# Side-chain changes in a minibinder for the molybdopterin synthase sulfur carrier subunit

Target sequence: MTSAADRTHERETHVTVHYWAAARAAAGVASEKFAVDGPLTLAELVRRVVDAHPGSDVERVVGVCSVLVGEQPVGSQDPGAVVVHPGDVVELLPPFAGG

Starting binder sequence: SNAERKATEAGLSALKRAVAGAAFELAARPGMTLGSYAKEISAYAKVIVKQVEEETGRKIAYTLTFKEENGKLSMTMKPRAVGPLPKNQ

Modelled complex:
């Protein structure tokens, strides 16, 4: 049971993480939903991604991924300064294999 | 099915963003040649498209066009799902 306002529809606010290529292989799934109360930083989302996959290669692979939040590349921005909103899709894109 | 169509649309959108993001980053590298740019983007697109095909069950056709104007590299990608989405039976 969540809130009284949601009891007939059971809807949660979430962020979707989509894993590409080596990130998909490390996570074992192509996508994953994380329930959120409101906006959070990319740094916190990444922590939750890593915590959801203990014993996997996810932490290492995500650490070298290019990241898109919605349609915007994160680039060299500080992940602690990037805000992710409920309903966003975050794309984890590993670099080109070996060049 | 409706779920398959939504997955296909999401996959096409995500792959365009992924390839565009990689192309933008490569174009910014000093000394990048048109040939290397085209080669790297083509290889990346194949990987991304293959995952979309696996996720959606649809064949994805696409074109890549590469251009160099006054030392500025750009590319255009036009992907689409081909092959049967629903099977009669």
């Amino acid at each position: 049971m969540t809130s009284a306002a949601d009891r007939t529809h059971e809807r949660e606010t979430h962020v979707t993480v989509h894993y590409w290529a080596a990130a998909r292989a490390a996570a074992g799934v192509a996508s994953e939903k994380f329930a959120v109360d409101g906006p959070l930083t990319l740094a916190e989302l990444v922590r939750r991604v890593v915590d959801a996959h203990p014993g996997s290669d996810v932490e290492r692979v995500v650490g070298v991924c290019s990241v898109l939040v919605g349609e915007q590349p994160v680039g060299s921005q500080d992940p602690g300064a990037v805000v992710v909103h409920p309903g966003d899709v975050v794309e984890l894109l590993p670099p080109f294999a070996g060049g | 099915s409706n779920a398959e169509r939504k997955a296909t649309e999401a996959g096409l959108s995500a792959l365009k963003r992924a390839v565009a993001g990689a192309a933008f980053e490569l174009a910014a590298r000093p000394g990048m040649t048109l040939g290397s740019y085209a080669k790297e983007i083509s290889a990346y697109a194949k990987v991304i498209v293959k995952q979309v095909e696996e996720e959606t069950g649809r064949k994805i056709a696409y074109t890549l066009t590469f251009k160099e104007e006054n030392g500025k590299l750009s590319m255009t990608m036009k992907p689409r799902a081909v092959g049967p989405l629903p099977k009669n039976q």

The site on this bacterial protein includes strand residues His18, Trp20 and Glu91, helical Arg24 and a loop bearing Phe96. The 89-residue binder faces it with two helices.

All structures, gains, losses and ties described here are computed rather than measured. Each trial changes the parent, the best binder so far, and only improvements are carried forward.

## Trial 1: glutamate 55 to lysine

Glu55, on helix 2, hydrogen-bonds to target His18 and touches Ala30. Compared with the parent, the lysine variant shows a loss of predicted affinity. It has no reliable pose, perhaps because lysine cannot accept a hydrogen bond from histidine.

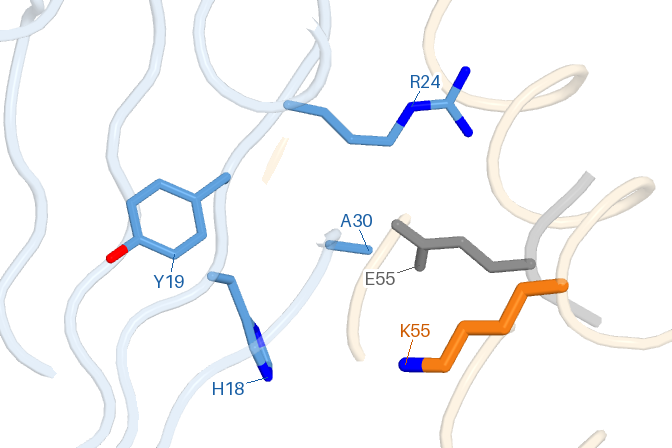
Glutamate 55 (gray) to lysine (orange), with target His18, Tyr19, Arg24 and Ala30 in blue. These views use one predicted model apiece and draw its polar contacts as dashes; some don't hold up in repeat predictions, and the text doesn't count them.

## Trial 2: isoleucine 41 to lysine, glutamine 51 to serine

On helix 2, Ile41 grazes target Phe96, while Gln51 hydrogen-bonds to the target backbone at Tyr19 and Ala21 and rests against Trp20 and Arg24. With both changes, the design is predicted to bind far less readily. Its placement is uncertain. Serine may be too short to reach the backbone, though lysine could also contribute.

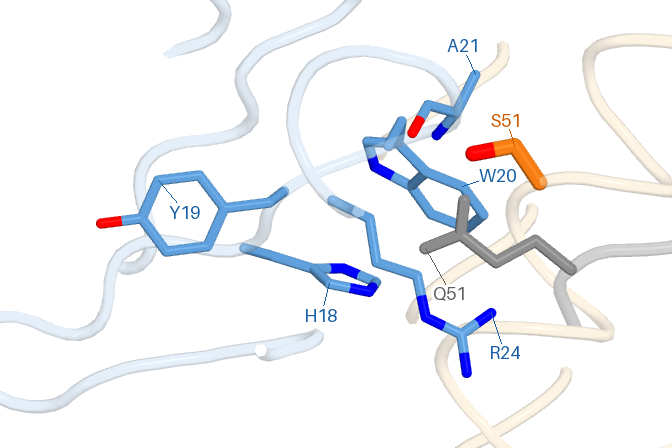
Glutamine 51 to serine, overlaid on the parent's pose near target Tyr19, Trp20 and Ala21.

## Trial 3: lysine 67 to arginine

Consider arginine in place of Lys67, a strand residue without lasting target contact. Predicted affinity is essentially unchanged. Arginine keeps the charge and also stays clear of the interface.

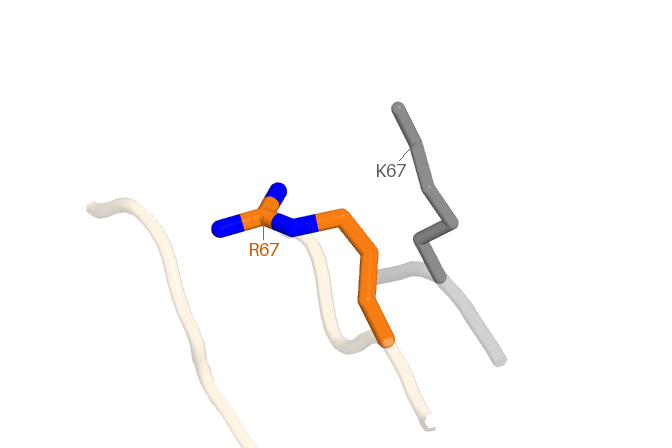
Lysine 67 to arginine, with no target residue nearby.

## Trial 4: glutamate 40 to methionine, glutamate 55 to leucine

On helix 2, Glu40 lies against target Phe96, and Glu55 bonds to target His18. Together, the replacements are expected to make the binder inferior to the parent. No dependable pose emerges. Lost polarity at 55 may matter, but neither change is tested alone.

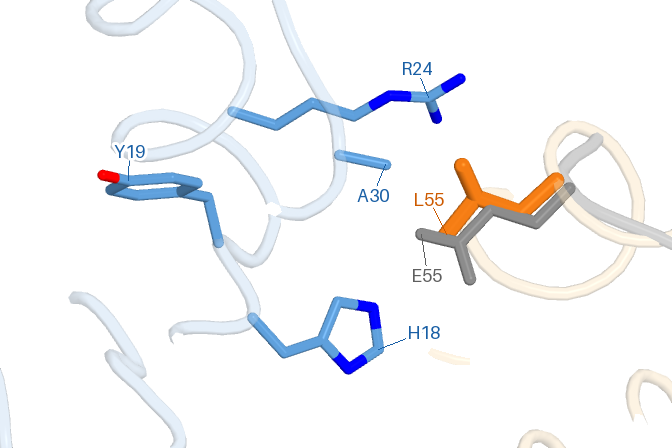
Glutamate 55 to leucine, overlaid on the parent's pose near target His18 and Ala30.

## Trial 5: glutamine 51 to lysine

Here Gln51, which bonds to the target backbone, changes alone. The lysine variant is a far weaker predicted binder and cannot be placed with confidence. An amide both donates and accepts hydrogen bonds, whereas lysine only donates, which probably spoils the pairing.

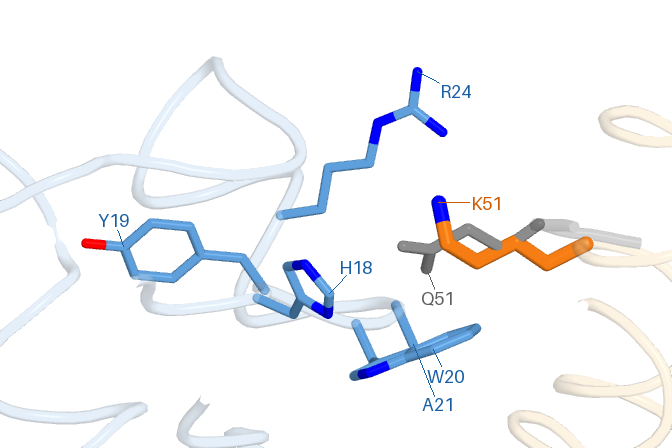
Glutamine 51 to lysine, beside target Tyr19, Ala21 and Arg24.

## Trial 6: serine 36 to aspartate

Ser36, on helix 2, has no persistent target partner. The binder carrying aspartate shows about the same computed affinity. Aspartate finds no partner either, so its charge likely matters little.

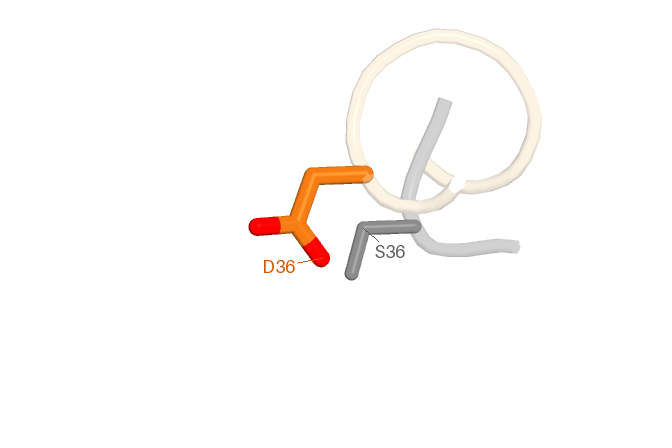
Serine 36 to aspartate, with no target residue in range.

## Trial 7: leucine 15 to tryptophan, isoleucine 48 to leucine

Leu15 on helix 1 brushes target Trp20, and Ile48 on helix 2 packs against it. So changed, the design is predicted to bind more readily and becomes the parent.

Leu48 reaches target Pro94 as well as Trp20, while Trp15 makes no stable contact. Binder Glu25 and Tyr44 gain packing as Ala14 and Glu40 lose it. Leucine's shape may fit better, but the changes' contributions are not separated here.

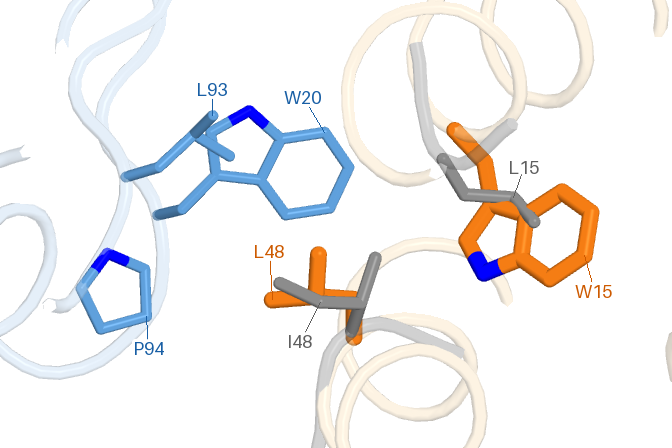
Isoleucine 48 to leucine and leucine 15 to tryptophan, with target Trp20, Leu93 and Pro94.

## Trial 8: glycine 21 to leucine

Consider leucine at Gly21, on helix 1, where there is no steady contact. Modelled affinity is raised, and the change is kept. Leu21 nestles against target Ser66, Leu68 and Pro73, probably covering exposed nonpolar surface. Binder Glu25 trades target Phe96 for a hydrogen bond to Ser66.

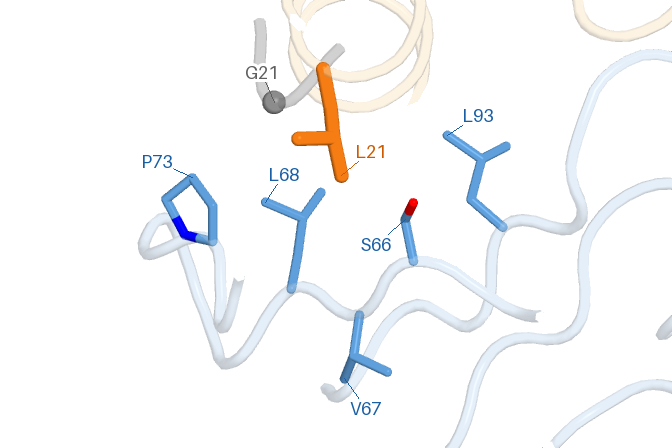
Glycine 21 to leucine, among target Ser66, Leu68 and Pro73.

## Trial 9: alanine 14 to asparagine

Ala14, on helix 1, only skims target Trp20 and Glu91. Asparagine is predicted to make the binder far inferior to the parent. Yet it hydrogen-bonds to Glu91, and binder Arg17 gains a salt bridge to target Glu71. The contacts do not explain this loss.

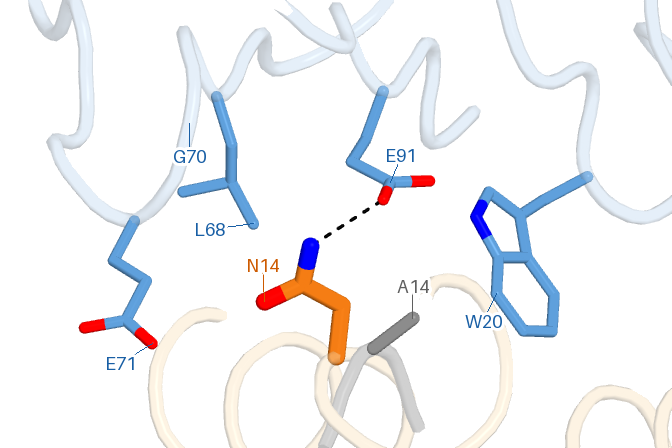
Alanine 14 to asparagine, near target Trp20, Glu71 and Glu91.

## Trial 10: alanine 22 to isoleucine

Ala22, on helix 1, touches target Phe96. The isoleucine variant is a stronger predicted binder and becomes the parent. Ile22 meets target Leu93 instead, plausibly improving hydrophobic packing. Binder Ala14 regains target Trp20, and binder Tyr44 reaches Pro95.

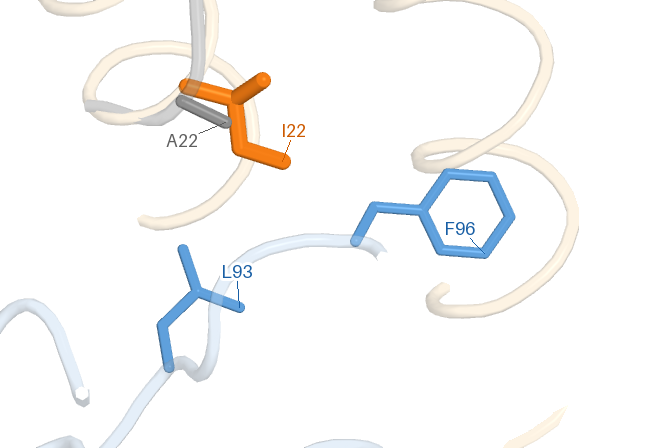
Alanine 22 to isoleucine, with target Leu93 and Phe96.

## Trial 11: glutamine 51 to valine

Gln51 bonds to the backbone of target Tyr19 and Ala21. Against the parent, the binder carrying valine shows a large loss of computed affinity. Its pose is unresolved. Like serine and lysine, valine presumably lacks the necessary combination of reach and hydrogen bonding.

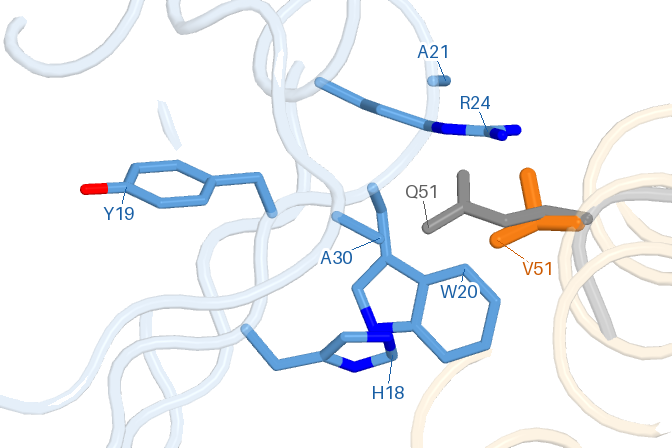
Glutamine 51 to valine, overlaid on the parent's pose near target Tyr19, Trp20 and Ala21.

## Trial 12: glutamate 54 to isoleucine

Glu54, on helix 2, forms a salt bridge with target Arg24. With isoleucine, the design is expected to bind less readily. Ile54 holds no lasting contact, so the missing charge pair is the likely cause.

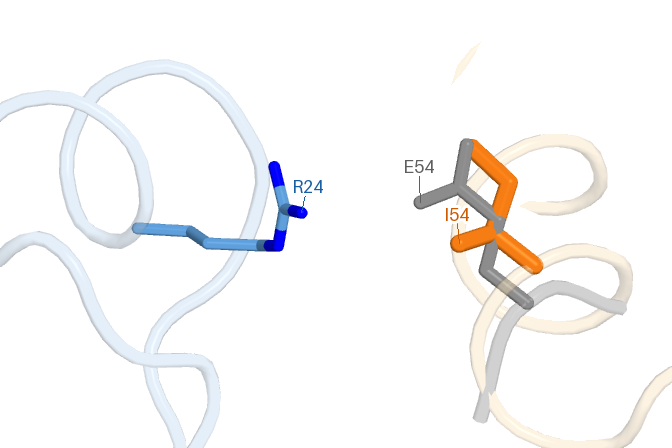
Glutamate 54 to isoleucine, beside target Arg24.

## Trial 13: tryptophan 15 to leucine, alanine 43 to serine

Consider replacing both Trp15, which grazes target Trp20, and Ala43 on helix 2, which touches target Phe96. Predicted affinity is about level, so the parent stays. Both replacements keep those contacts. The tolerated reversal at 15 suggests that Leu48 drove the gain in trial 7.

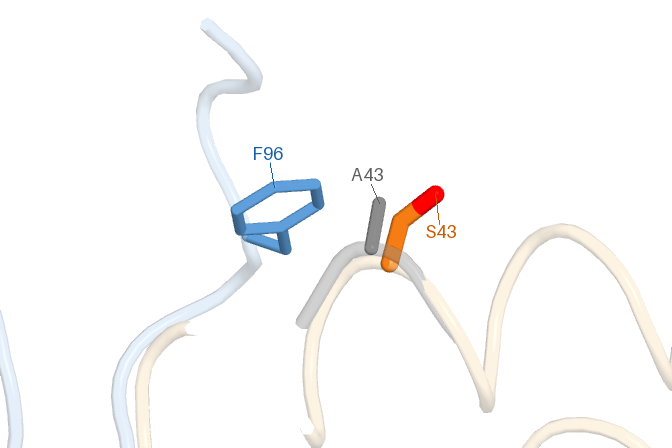
Alanine 43 to serine, beside target Phe96.

## Trial 14: glutamate 55 to glutamine

Glu55 hydrogen-bonds to target His18 and lies against it and Ala30. Glutamine is predicted to make the binder superior to the parent, and is carried forward.

Gln55 retains only Ala30, so the histidine bond appears dispensable. Binder Arg17 gains hydrogen bonds to the target backbone at Gly70 and Val89. Given the lysine and leucine results, position 55 may prefer a neutral polar group.

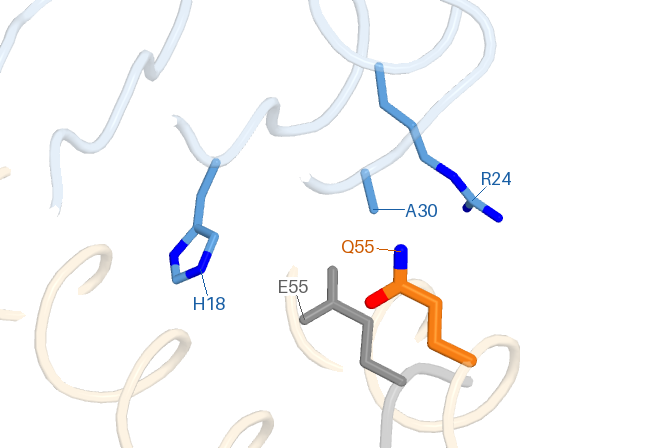
Glutamate 55 to glutamine, with target His18, Arg24 and Ala30.

## Trial 15: leucine 48 to phenylalanine

Leu48 now sits against target Trp20 and Leu93. The phenylalanine variant is a weaker modelled binder. The ring adds target Phe96, but binder Tyr44 loses target Leu93 and its hydrogen bond to Pro94, suggesting that extra bulk displaces a useful neighbor.

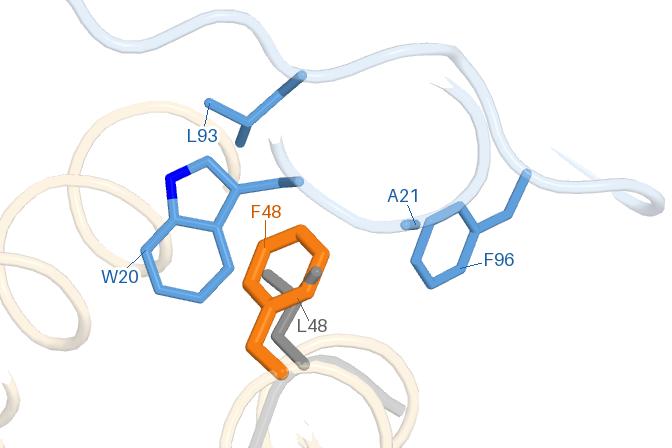
Leucine 48 to phenylalanine, among target Trp20, Leu93 and Phe96.

## Trial 16: leucine 48 to tryptophan

The same leucine, against target Trp20 and Leu93, becomes tryptophan. This binder shows a large loss of predicted affinity. No trustworthy pose remains, consistent with a still larger ring overfilling the space.

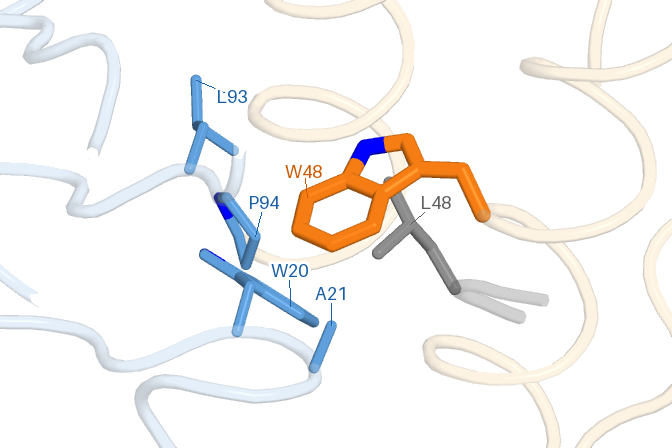
Leucine 48 to tryptophan, near target Trp20, Leu93 and Pro94.

## Trial 17: alanine 18 to leucine

Ala18, on helix 1, rests on target Trp20. With leucine, the design is predicted to bind less readily. Leu18 adds target Leu68 and Leu93, but binder Arg17 loses Leu68, its Glu71 salt bridge and its Val89 hydrogen bond. Leucine probably crowds the arginine.

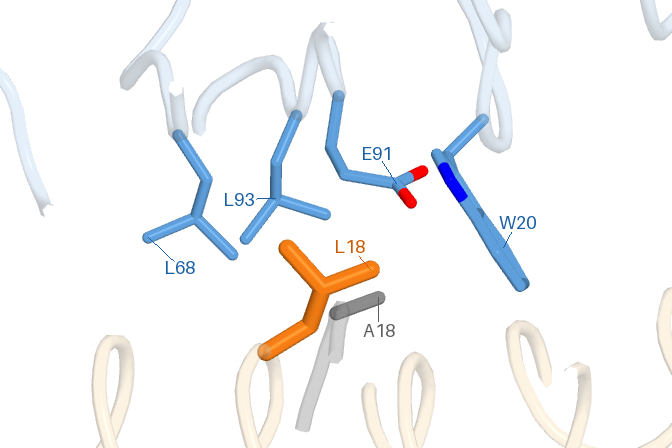
Alanine 18 to leucine, among target Trp20, Leu68 and Leu93.

## Trial 18: tyrosine 44 to alanine

Consider alanine for Tyr44 on helix 2, which contacts target Leu93 and Phe96 and hydrogen-bonds to the Pro94 backbone. Computed affinity is lowered. Ala44 keeps only Phe96, so the loss likely reflects the missing ring and hydroxyl.

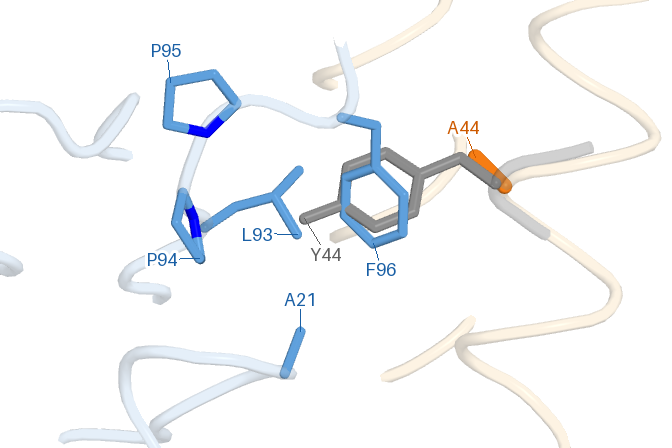
Tyrosine 44 to alanine, with target Leu93, Pro94 and Phe96.

## Trial 19: arginine 17 to tyrosine

Arg17, on helix 1, forms salt bridges with target Glu71 and Glu91, bonds to the Gly70 and Val89 backbone, and touches Leu68. Tyrosine is expected to make the binder far inferior to the parent. Its placement is uncertain, presumably because a neutral ring cannot sustain this charged network.

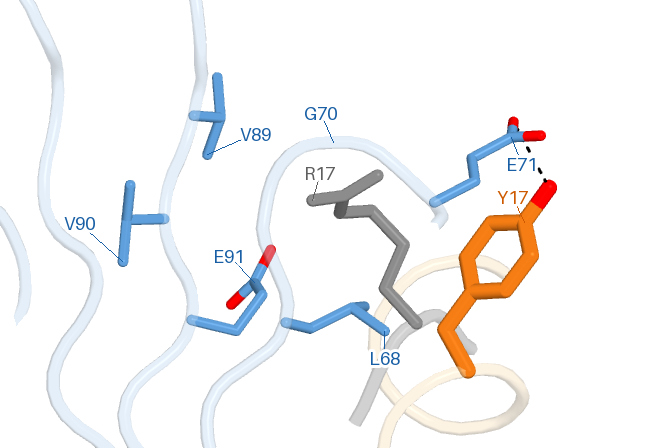
Arginine 17 to tyrosine, near target Gly70, Glu71, Val89 and Glu91.

## The resulting design

The best design comes from trial 14 and is predicted to bind far better than the start. It carries leucine 15 to tryptophan, glycine 21 to leucine, alanine 22 to isoleucine, isoleucine 48 to leucine and glutamate 55 to glutamine.

Final sequence: SNAERKATEAGLSAWKRAVALIAFELAARPGMTLGSYAKEISAYAKVLVKQVEEQTGRKIAYTLTFKEENGKLSMTMKPRAVGPLPKNQ

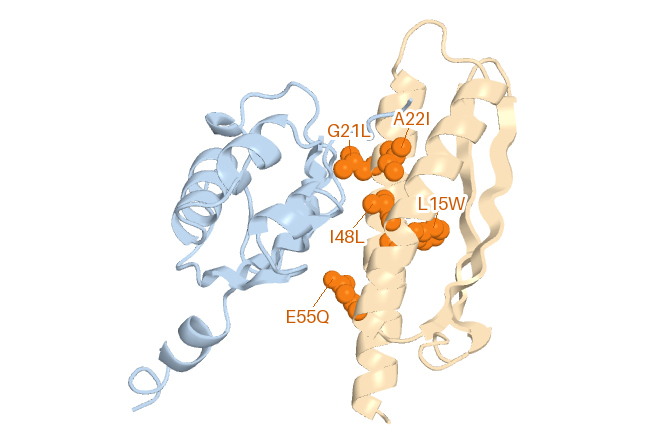
The final complex, with the target pale blue, the binder pale orange and side chains that differ from the start as orange spheres.

## What the target wants

The predictions favor polar anchors on both binder helices: arginine at 17 for target Glu71, Glu91 and nearby backbone, and glutamine at 51 for the backbone of target Tyr19 and Ala21. They also favor glutamate at 54, opposite target Arg24, and neutral glutamine at 55.

For packing, they favor leucine at 21 against target Leu68 and Pro73, isoleucine at 22 against Leu93, leucine at 48 against Trp20, and tyrosine at 44 along the Pro94 loop.

They disfavor replacing the anchors, placing lysine at 55 or aromatic rings at 48, and enlarging the alanines at 14 and 18. A larger side chain can add contacts and still lower predicted affinity, particularly when a neighbor loses its own.